# Antibody substitutions against the GGA3 GAE domain

The target was the GAE domain of human ADP-ribosylation factor-binding protein GGA3.

Target sequence: SSALPVTAYDKNGFRILFHFAKECPPGRPDVLVVVVSMLNTAPLPVKSIVLQAAVPKSMKVKLQPPSGTELSPFSPIQPPAAITQVMLLANPLKEKVRLRYKLTFALGEQLSTEVGEVDQFP

Starting antibody Fv, numbered sequentially along each chain: VH: QVQLVQSGAEVKKPGASVKVSCKASGYDFTDNYIEWVRQAPRQGLEWMGEIFPDYGEIRLNQKFKDRVTMTRDTSTSTVYMELSSLRSEDTAVYYCARQDQGFYIVYWGQGTLVTVSS VL: DIVMTQTPLSLSVTPGQPASISCRSSQSLLLSSGYTLLYWYLHKPGQPPQLLIYEASNRASGVPDRFSGSGSGTDFTLKISRVEAEDVGVYYCMQELHYPLTFGGGTKVEIK

A model of the two together, with the target as the first chain:
């Protein structure tokens, strides 16, 4: 069974969740596939979205290009807009993961930086 | 291991454009911004903008919004900064720089002197 | 734009003596996550800038332990416990919280 999703960021209606895939890529049992979902429940668009990640030296992380870099404003008539992005995390020594992220985006007119950590990895 | 090698010095007349290249080498031309910073004679450092090579996402200092174009060629690990409508005050050393995996701007190119004179 | 104000504009220091450089931001650089997005660079003559301190207080790789950074919020200090000849150059603070990224005006350090 897969682990429960983890909230990486949740502020002002902009939310980022990590979903952990059950299966590893073919031939890579050391790789955890993380599907990053980004949602906007704010009445303003979230634009110019870039997520970066860093892990301990024994590990490697790679983010594939996201499905988009902008989320439209929330409307109660439509489902919230979503972005997905695949993250591949190689952990050959099966050590505890502490992932640090840098998130930049504009809410309204101000483009700003957020930095955080996630350690709830399966 | 990461190296940033910039194109050579340029002399331009007012009103012209200049395009500076920055070739990254070493490992992993991915997931890190390339920054452009300049320094005019007897002035401080001034951030011009950045590009995220994988997506082509560009952030510009509004001071340069209408005059700066940034592009990249991921196949050659090269970014370009073009500054148009040059003025004498654009005389400066132009640096490209990039972050390491910890999100810190660590790697700097050697600088490209652009001189704008009649 | 976040304004970064450095003092003094220049220092003339006897070798082996301490130096202290102040940087003030027009807005707090502290994130709710606890990170402070303040950086110090040294621009030596004839070289590109060099990162000294990241996130207010952490020394970058290869930077001697005579360099230390402190502060949070809006007020920051870079200290050099014993100035050496190779420390000559212009020191800049820089913030990464809001775009555009902005540098302080610089502090020139010279040996007398």
């Amino acid at each position: 069974s897969s682990a429960l999703p983890v909230t990486a960021y949740d502020k002002n209606g902009f939310r980022i969740l990590f979903h952990f895939a059950k299966e590893c890529p073919p031939g890579r049992p050391d790789v955890l596939v993380v599907v990053v979902s980004m949602l906007n429940t704010a009445p303003l668009p979230v634009k110019s979205i870039v997520l970066q990640a860093a892990v301990p030296k024994s590990m490697k992380v790679k983010l594939q290009p996201p499905s988009g870099t902008e989320l439209s404003p929330f409307s109660p008539i439509q489902p919230p807009a979503a972005i997905t992005q695949v993250m591949l995390l190689a952990n050959p020594l099966k050590e505890k993961v502490r992932l640090r992220y840098k998130l930049t985006f504009a809410l309204g007119e101000q483009l700003s930086t957020e930095v955080g950590e996630v350690d709830q990895f399966p | 291991q990461v190296q940033l090698v910039q194109s050579g010095a340029e002399v331009k007349k007012p009103g012209a454009s200049v395009k500076v290249s920055c070739k990254a080498s070493g490992y992993d031309f991915t997931d890190n911004y390339i920054e452009w910073v300049r320094q005019a004679p007897r002035q401080g450092l001034e951030w011009m903008g950045e590009i995220f090579p994988d997506y082509g996402e560009i952030r510009l200092n509004q001071k340069f919004k209408d005059r700066v174009t940034m592009t990249r060629d991921t196949s050659t690990s090269t970014v370009y900064m073009e500054l148009s409508s040059l003025r004498s005050e654009d005389t400066a050393v132009y640096y490209c720089a990039r972050q390491d995996q910890g999100f810190y701007i660590v790697y700097w190119g050697q600088g490209t002197l652009v001189t704008v004179s009649s | 734009d976040i304004v970064m104000t450095q003092t003094p504009l220049s220092l003339s220091v006897t070798p082996g003596q301490p130096a202290s450089i102040s940087c003030r931001s027009s807005q707090s650089l502290l994130l709710s996550s606890g990170y402070t997005l303040l950086y110090w660079y040294l621009h030596k003559p004839g070289q590109p800038p060099q990162l000294l301190i990241y996130e207010a207080s952490n020394r970058a790789s290869g930077v001697p332990d005579r360099f230390s950074g402190s502060g949070s919020g809006t007020d920051f200090t870079l200290k050099i416990s014993r100035v050496e000849a190779e420390d000559v150059g212009v020191y800049y603070c820089m913030q990464e919280l809001h775009y555009p990224l902005t540098f302080g005006g610089g502090t020139k350090v010279e040996i007398k």

None of these antibodies was made or assayed; all structures and binding effects are predictions.

## CDR-H2 and the CDR3 loops

The first design made heavy-chain D54E + R59T in CDR-H2. D54 had no steady partner, while R59 hydrogen-bonded to target T104 and the S48 backbone and lay against L111. Predicted binding was far weaker, so the start remained the incumbent, the best design so far and the base for further substitutions. E54 formed a salt bridge with target K62, but the short T59 lost both hydrogen bonds, probably the larger effect.

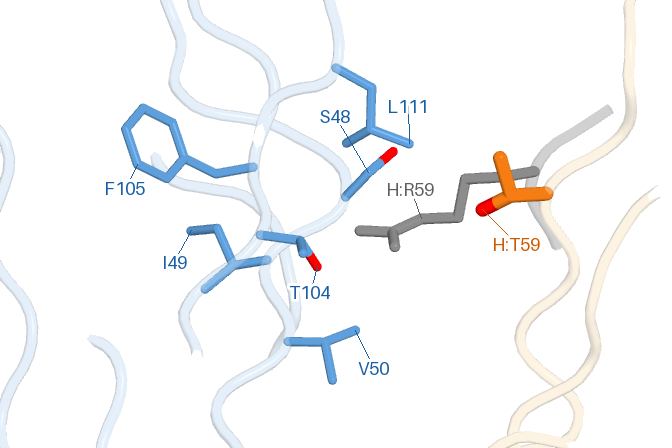
Heavy-chain R59T, with the old side chain gray, the new one orange, and target residues including S48, T104 and L111 blue. Here and below, any dashes link polar atoms that lie close in one sampled model; the discussion ignores those that don't recur across predictions.

Next came heavy-chain Y104H + light-chain Y99S. The first tyrosine hydrogen-bonded to target R100, the second through its backbone to Q110 and L111. Computed binding hardly moved, and the incumbent stayed. Histidine only grazed R100, but serine kept the L111 backbone bond, which may have cushioned the change.

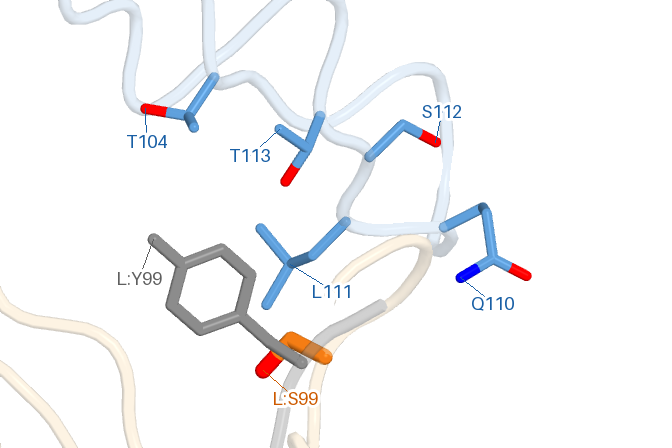
Light-chain Y99S beside target Q110 and L111.

Heavy-chain Q101D + light-chain H98Y altered a glutamine that brushed target A54 and a histidine resting on Q110 and S112. The predicted effect was neutral, and neither was kept. Both replacements repeated the old contacts, which probably explains the tie.

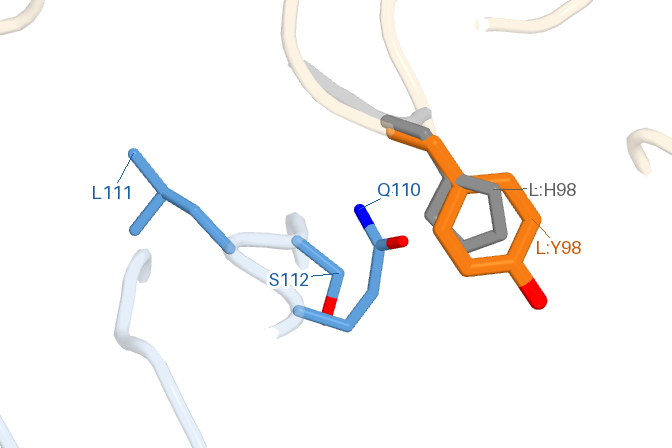
Light-chain H98Y with target Q110, L111 and S112.

Heavy-chain D54Q changed only the unpartnered CDR-H2 aspartate. Computed binding went up, making this design the incumbent. Glutamine hydrogen-bonded to the target L63 backbone and settled against P65, plausibly because it is longer than aspartate and its amide can donate a hydrogen bond.

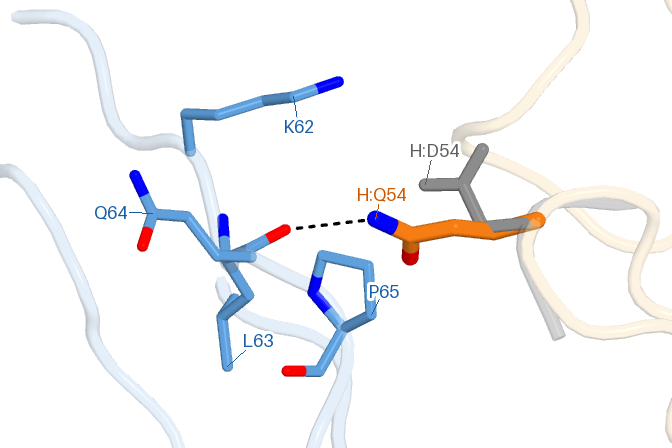
Heavy-chain D54Q near target K62, L63 and P65.

## Around target T113 and V115

Light-chain E96D + L97R changed two CDR-L3 residues whose backbones bonded to target T113; E96 also formed a salt bridge with K102. Predicted binding was weaker. D96 kept the bridge, but both T113 bonds disappeared, suggesting a poorer fit between loop and strand.

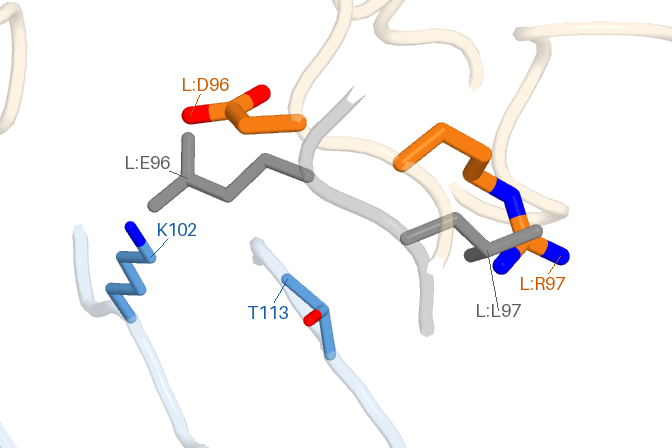
Light-chain E96D + L97R with target K102 and T113.

In CDR-L1, light-chain Y35E + L37T replaced side chains lying against target V115 and T113, respectively. Computed binding went down sharply. E35 paired with target R100, while T37 held no lasting contact. The new salt bridge apparently could not compensate for the lost nonpolar packing.

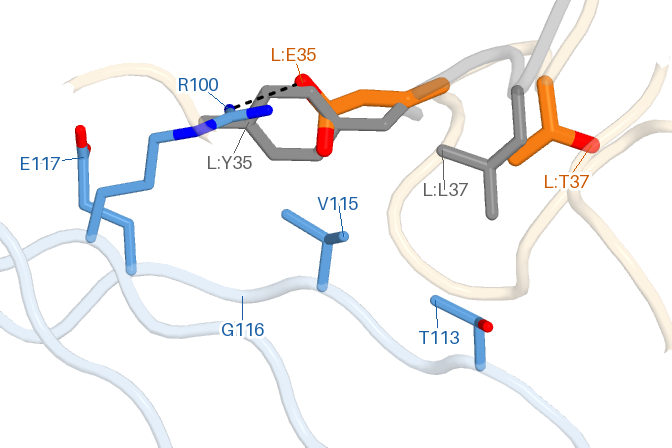
Light-chain Y35E + L37T facing target R100, T113 and V115.

Heavy-chain E57Q + light-chain Y35Q followed. The glutamate hydrogen-bonded to target S48 and touched V50, and the tyrosine covered V115. The predicted effect was negative. Q57 bonded to the target S48 backbone, but Q35 scarcely reached V115, again suggesting that the ring mattered.

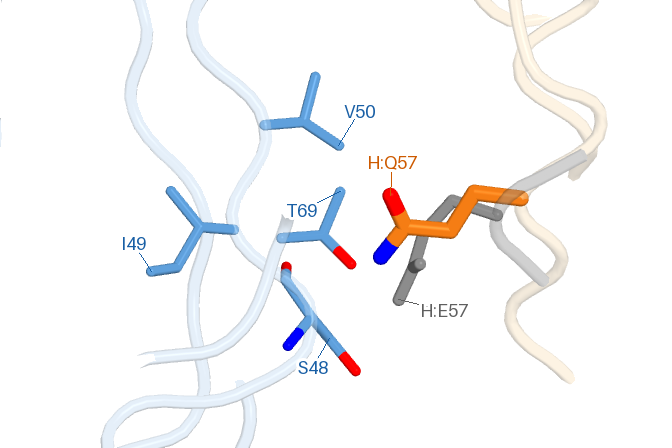
Heavy-chain E57Q near target S48, V50 and T69.

## CDR-L3 and the heavy-chain contacts

Heavy-chain G102Y + light-chain L97R replaced residues whose backbones bonded to target R100 and T113, respectively. Predicted binding was slightly stronger, and both entered the incumbent. Y102 traded the R100 bond for packing against target A54, while R97 preserved the T113 bond this time. The added ring may have helped, although neither substitution was tried alone.

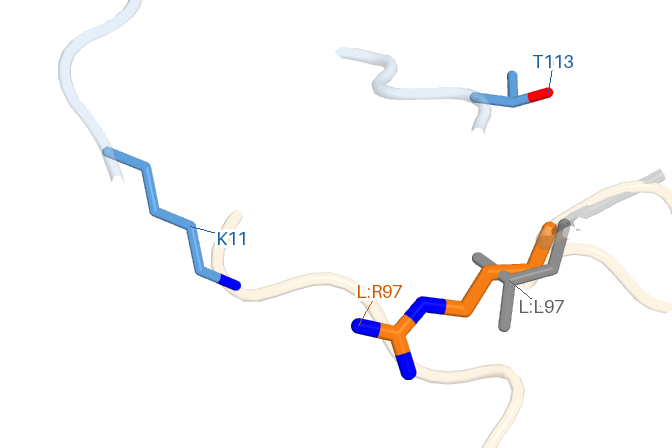
Light-chain L97R with target K11 and T113.

In heavy-chain Y102Q + light-chain Y99F, one tyrosine had covered target A54; the other had touched T104 and bonded through its backbone to Q110 and L111. Computed binding went down. Q102 exchanged A54 for a backbone bond to target R100, and F99 retained only L111 packing. Losing the A54 contact or the CDR-L3 backbone bonds could account for the drop.

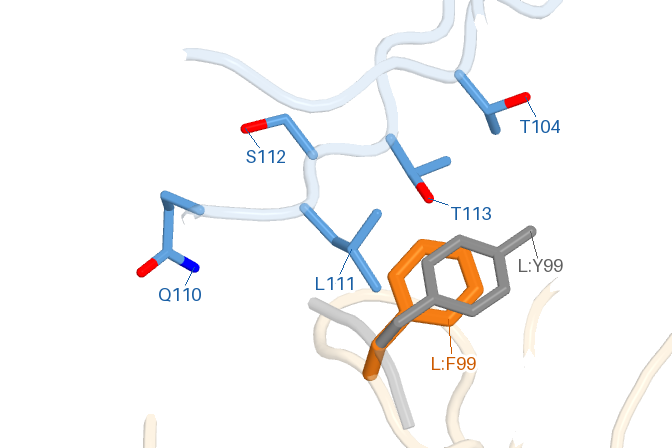
Light-chain Y99F beside target T104, Q110 and L111.

Heavy-chain Y33F + light-chain H98R altered a CDR-H1 ring on target V50 and Q52, and a histidine that touched Q110 and hydrogen-bonded to S112. The predicted effect was positive, giving a new incumbent. F33 kept both partners, and R98 kept only Q110. These contacts do not explain the gain, though removing an unpaired hydroxyl may have made the ring easier to bury.

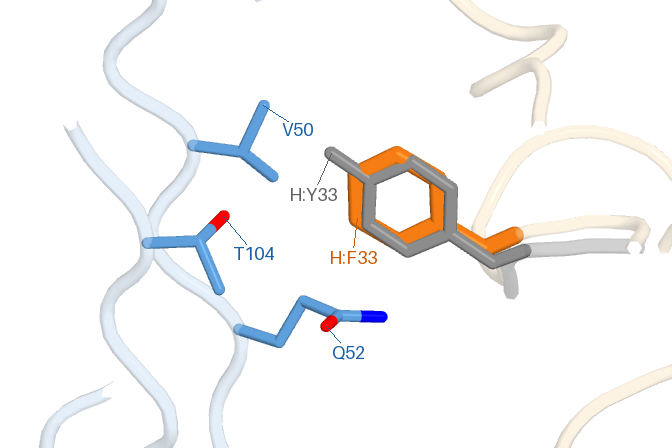
Heavy-chain Y33F with target V50, Q52 and T104.

Light-chain L37H + R97L centred on target T113, which L37 touched and R97 held backbone to backbone. Predicted binding was much weaker. Yet both contacts survived, and H37 added a bond to the T113 backbone. Because earlier incumbents had accommodated L97, burying the polar histidine seems the likelier cost, though some heavy-chain contacts also vanished.

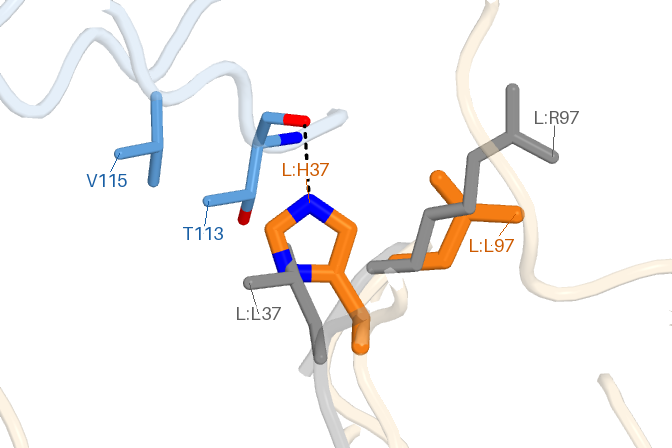
Light-chain L37H + R97L near target T113 and V115.

Within CDR-H3, heavy-chain Q99E + Y104P replaced hydrogen-bond partners of target Q52 and R100, respectively. Computed binding stayed level, and the incumbent stood. E99 kept Q52 and gained a salt bridge to target K102, while proline lost R100. Light-chain E96 lost its own K102 bridge, so one ion pair may simply have replaced another.

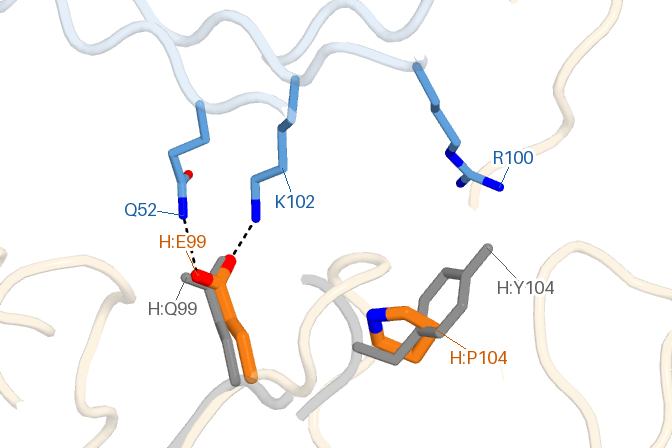
Heavy-chain Q99E + Y104P with target Q52, R100 and K102.

Heavy-chain E57L + Y102Q changed the glutamate bonded to target S48 and the ring over A54. The predicted effect was negative. Leucine lay against S48 and V50 without a hydrogen bond, and glutamine only skimmed A54. Either loss could have mattered, since each position had figured in an earlier decline.

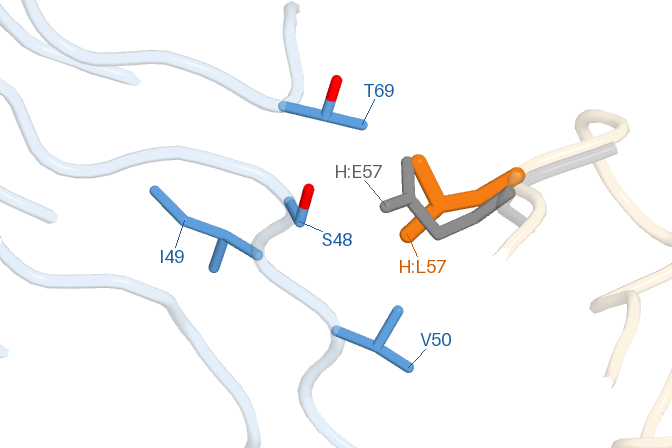
Heavy-chain E57L beside target S48 and V50.

Heavy-chain F52Y + light-chain R98Y replaced a ring on target V50 and Q52 and an arginine against Q110. Predicted binding was about the same, so neither was adopted. The tyrosines retained those contacts and Y98 added target S112, perhaps offset by heavy-chain Q54 losing its hold on L63 and P65.

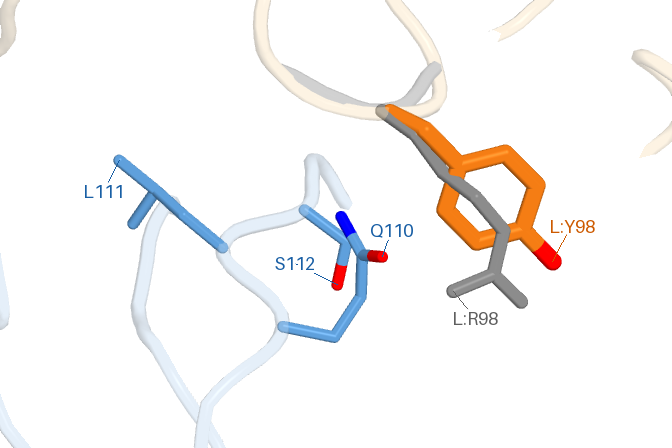
Light-chain R98Y near target Q110 and S112.

## Charged and polar contacts

Light-chain S32D + E96D altered a serine hydrogen-bonded to target K11 and the glutamate engaging K102 and T113. Computed binding was essentially unchanged, leaving the incumbent in place. D32 formed a salt bridge with K11, perhaps worth little more than the original bond. D96 kept both interactions, so shortening this acid did not necessarily break the T113 bond.

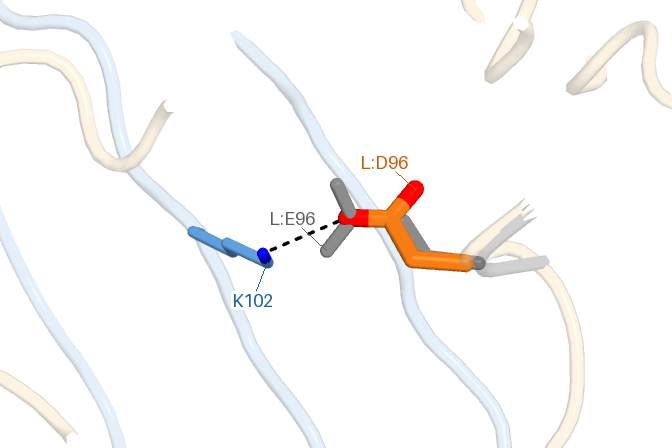
Light-chain E96D with target K102.

Heavy-chain E57F + R59E replaced the CDR-H2 pair that hydrogen-bonded to target S48 and, through R59, to T104. The predicted effect was strongly negative. The antibody shifted on the target, with F57 against T104, F105 and L111 and E59 just brushing T113. Dismantling the hydrogen bonds probably let the loop slip.

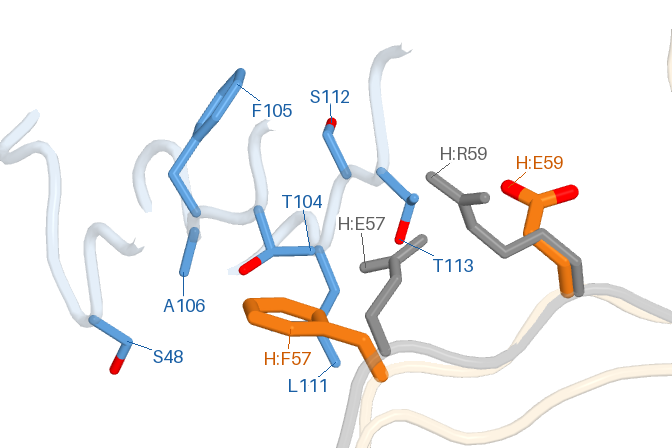
Heavy-chain E57F + R59E near target S48, T104 and L111, with the old antibody overlaid on the new pose.

Heavy-chain Y55E + light-chain R98E replaced a ring spanning target V50, P66 and T69 and the arginine against Q110. Computed binding went down. E98 still met Q110, but E55 made only glancing contact with P66. A carboxylate was probably a poor match for that largely nonpolar patch, although the light-chain charge reversal may have contributed.

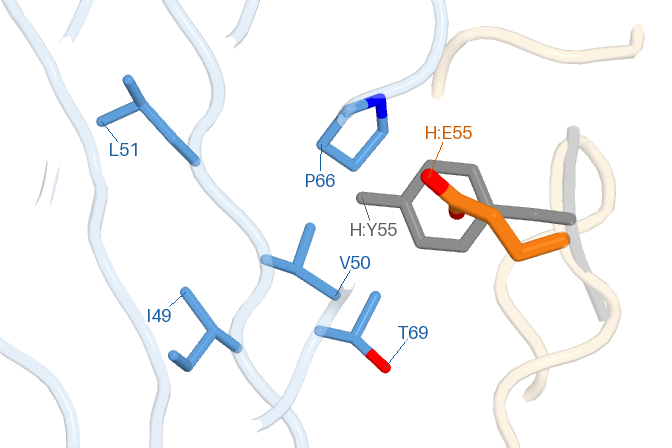
Heavy-chain Y55E facing target V50, P66 and T69.

Heavy-chain Y104P, on its own, removed the tyrosine that lay against target R100 and hydrogen-bonded to it. The predicted effect was negligible, and the incumbent was retained. Proline made no stable contact, but neighbouring F103 met target R100 and Y102 bonded to the target V55 backbone, possibly compensating.

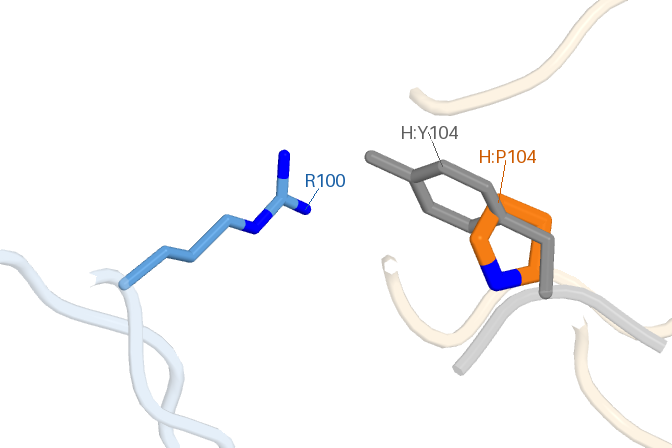
Heavy-chain Y104P beside target R100.

## The whole interface

The best design carried heavy-chain Y33F + D54Q + G102Y and light-chain L97R + H98R, and its predicted binding was far stronger than the start's.

Final sequences: VH: QVQLVQSGAEVKKPGASVKVSCKASGYDFTDNFIEWVRQAPRQGLEWMGEIFPQYGEIRLNQKFKDRVTMTRDTSTSTVYMELSSLRSEDTAVYYCARQDQYFYIVYWGQGTLVTVSS VL: DIVMTQTPLSLSVTPGQPASISCRSSQSLLLSSGYTLLYWYLHKPGQPPQLLIYEASNRASGVPDRFSGSGSGTDFTLKISRVEAEDVGVYYCMQERRYPLTFGGGTKVEIK

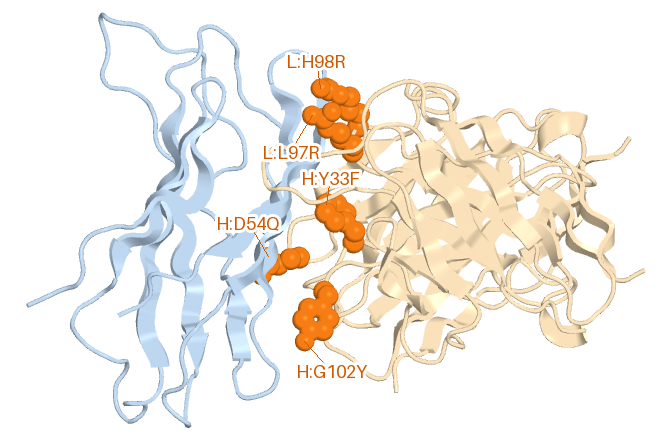
The final complex, with the target pale blue, the antibody pale orange and side chains that differ from the start as orange spheres.

On the heavy chain, the predictions favored aromatic rings at 33, 52 and 55 around target V50, and at 102 and 103 over target A54. They also favored glutamine at 54 for the target L63 backbone, the only gain traced to a single substitution, and E57 and R59 for hydrogen bonds to target S48 and T104.

On the light chain, they favored Y35 and L37 against target V115 and T113, an acid at 96 for target K102, and a CDR-L3 backbone bonded to target L111 and T113. Light-chain 98 and heavy-chain 104 tolerated varied side chains.

Judging from paired substitutions, the changes to avoid were replacing heavy-chain E57 or R59 and putting polar side chains in place of the packing residues at light-chain 35 and 37 or heavy-chain 55 and 102. An added salt bridge was no assurance of stronger predicted binding.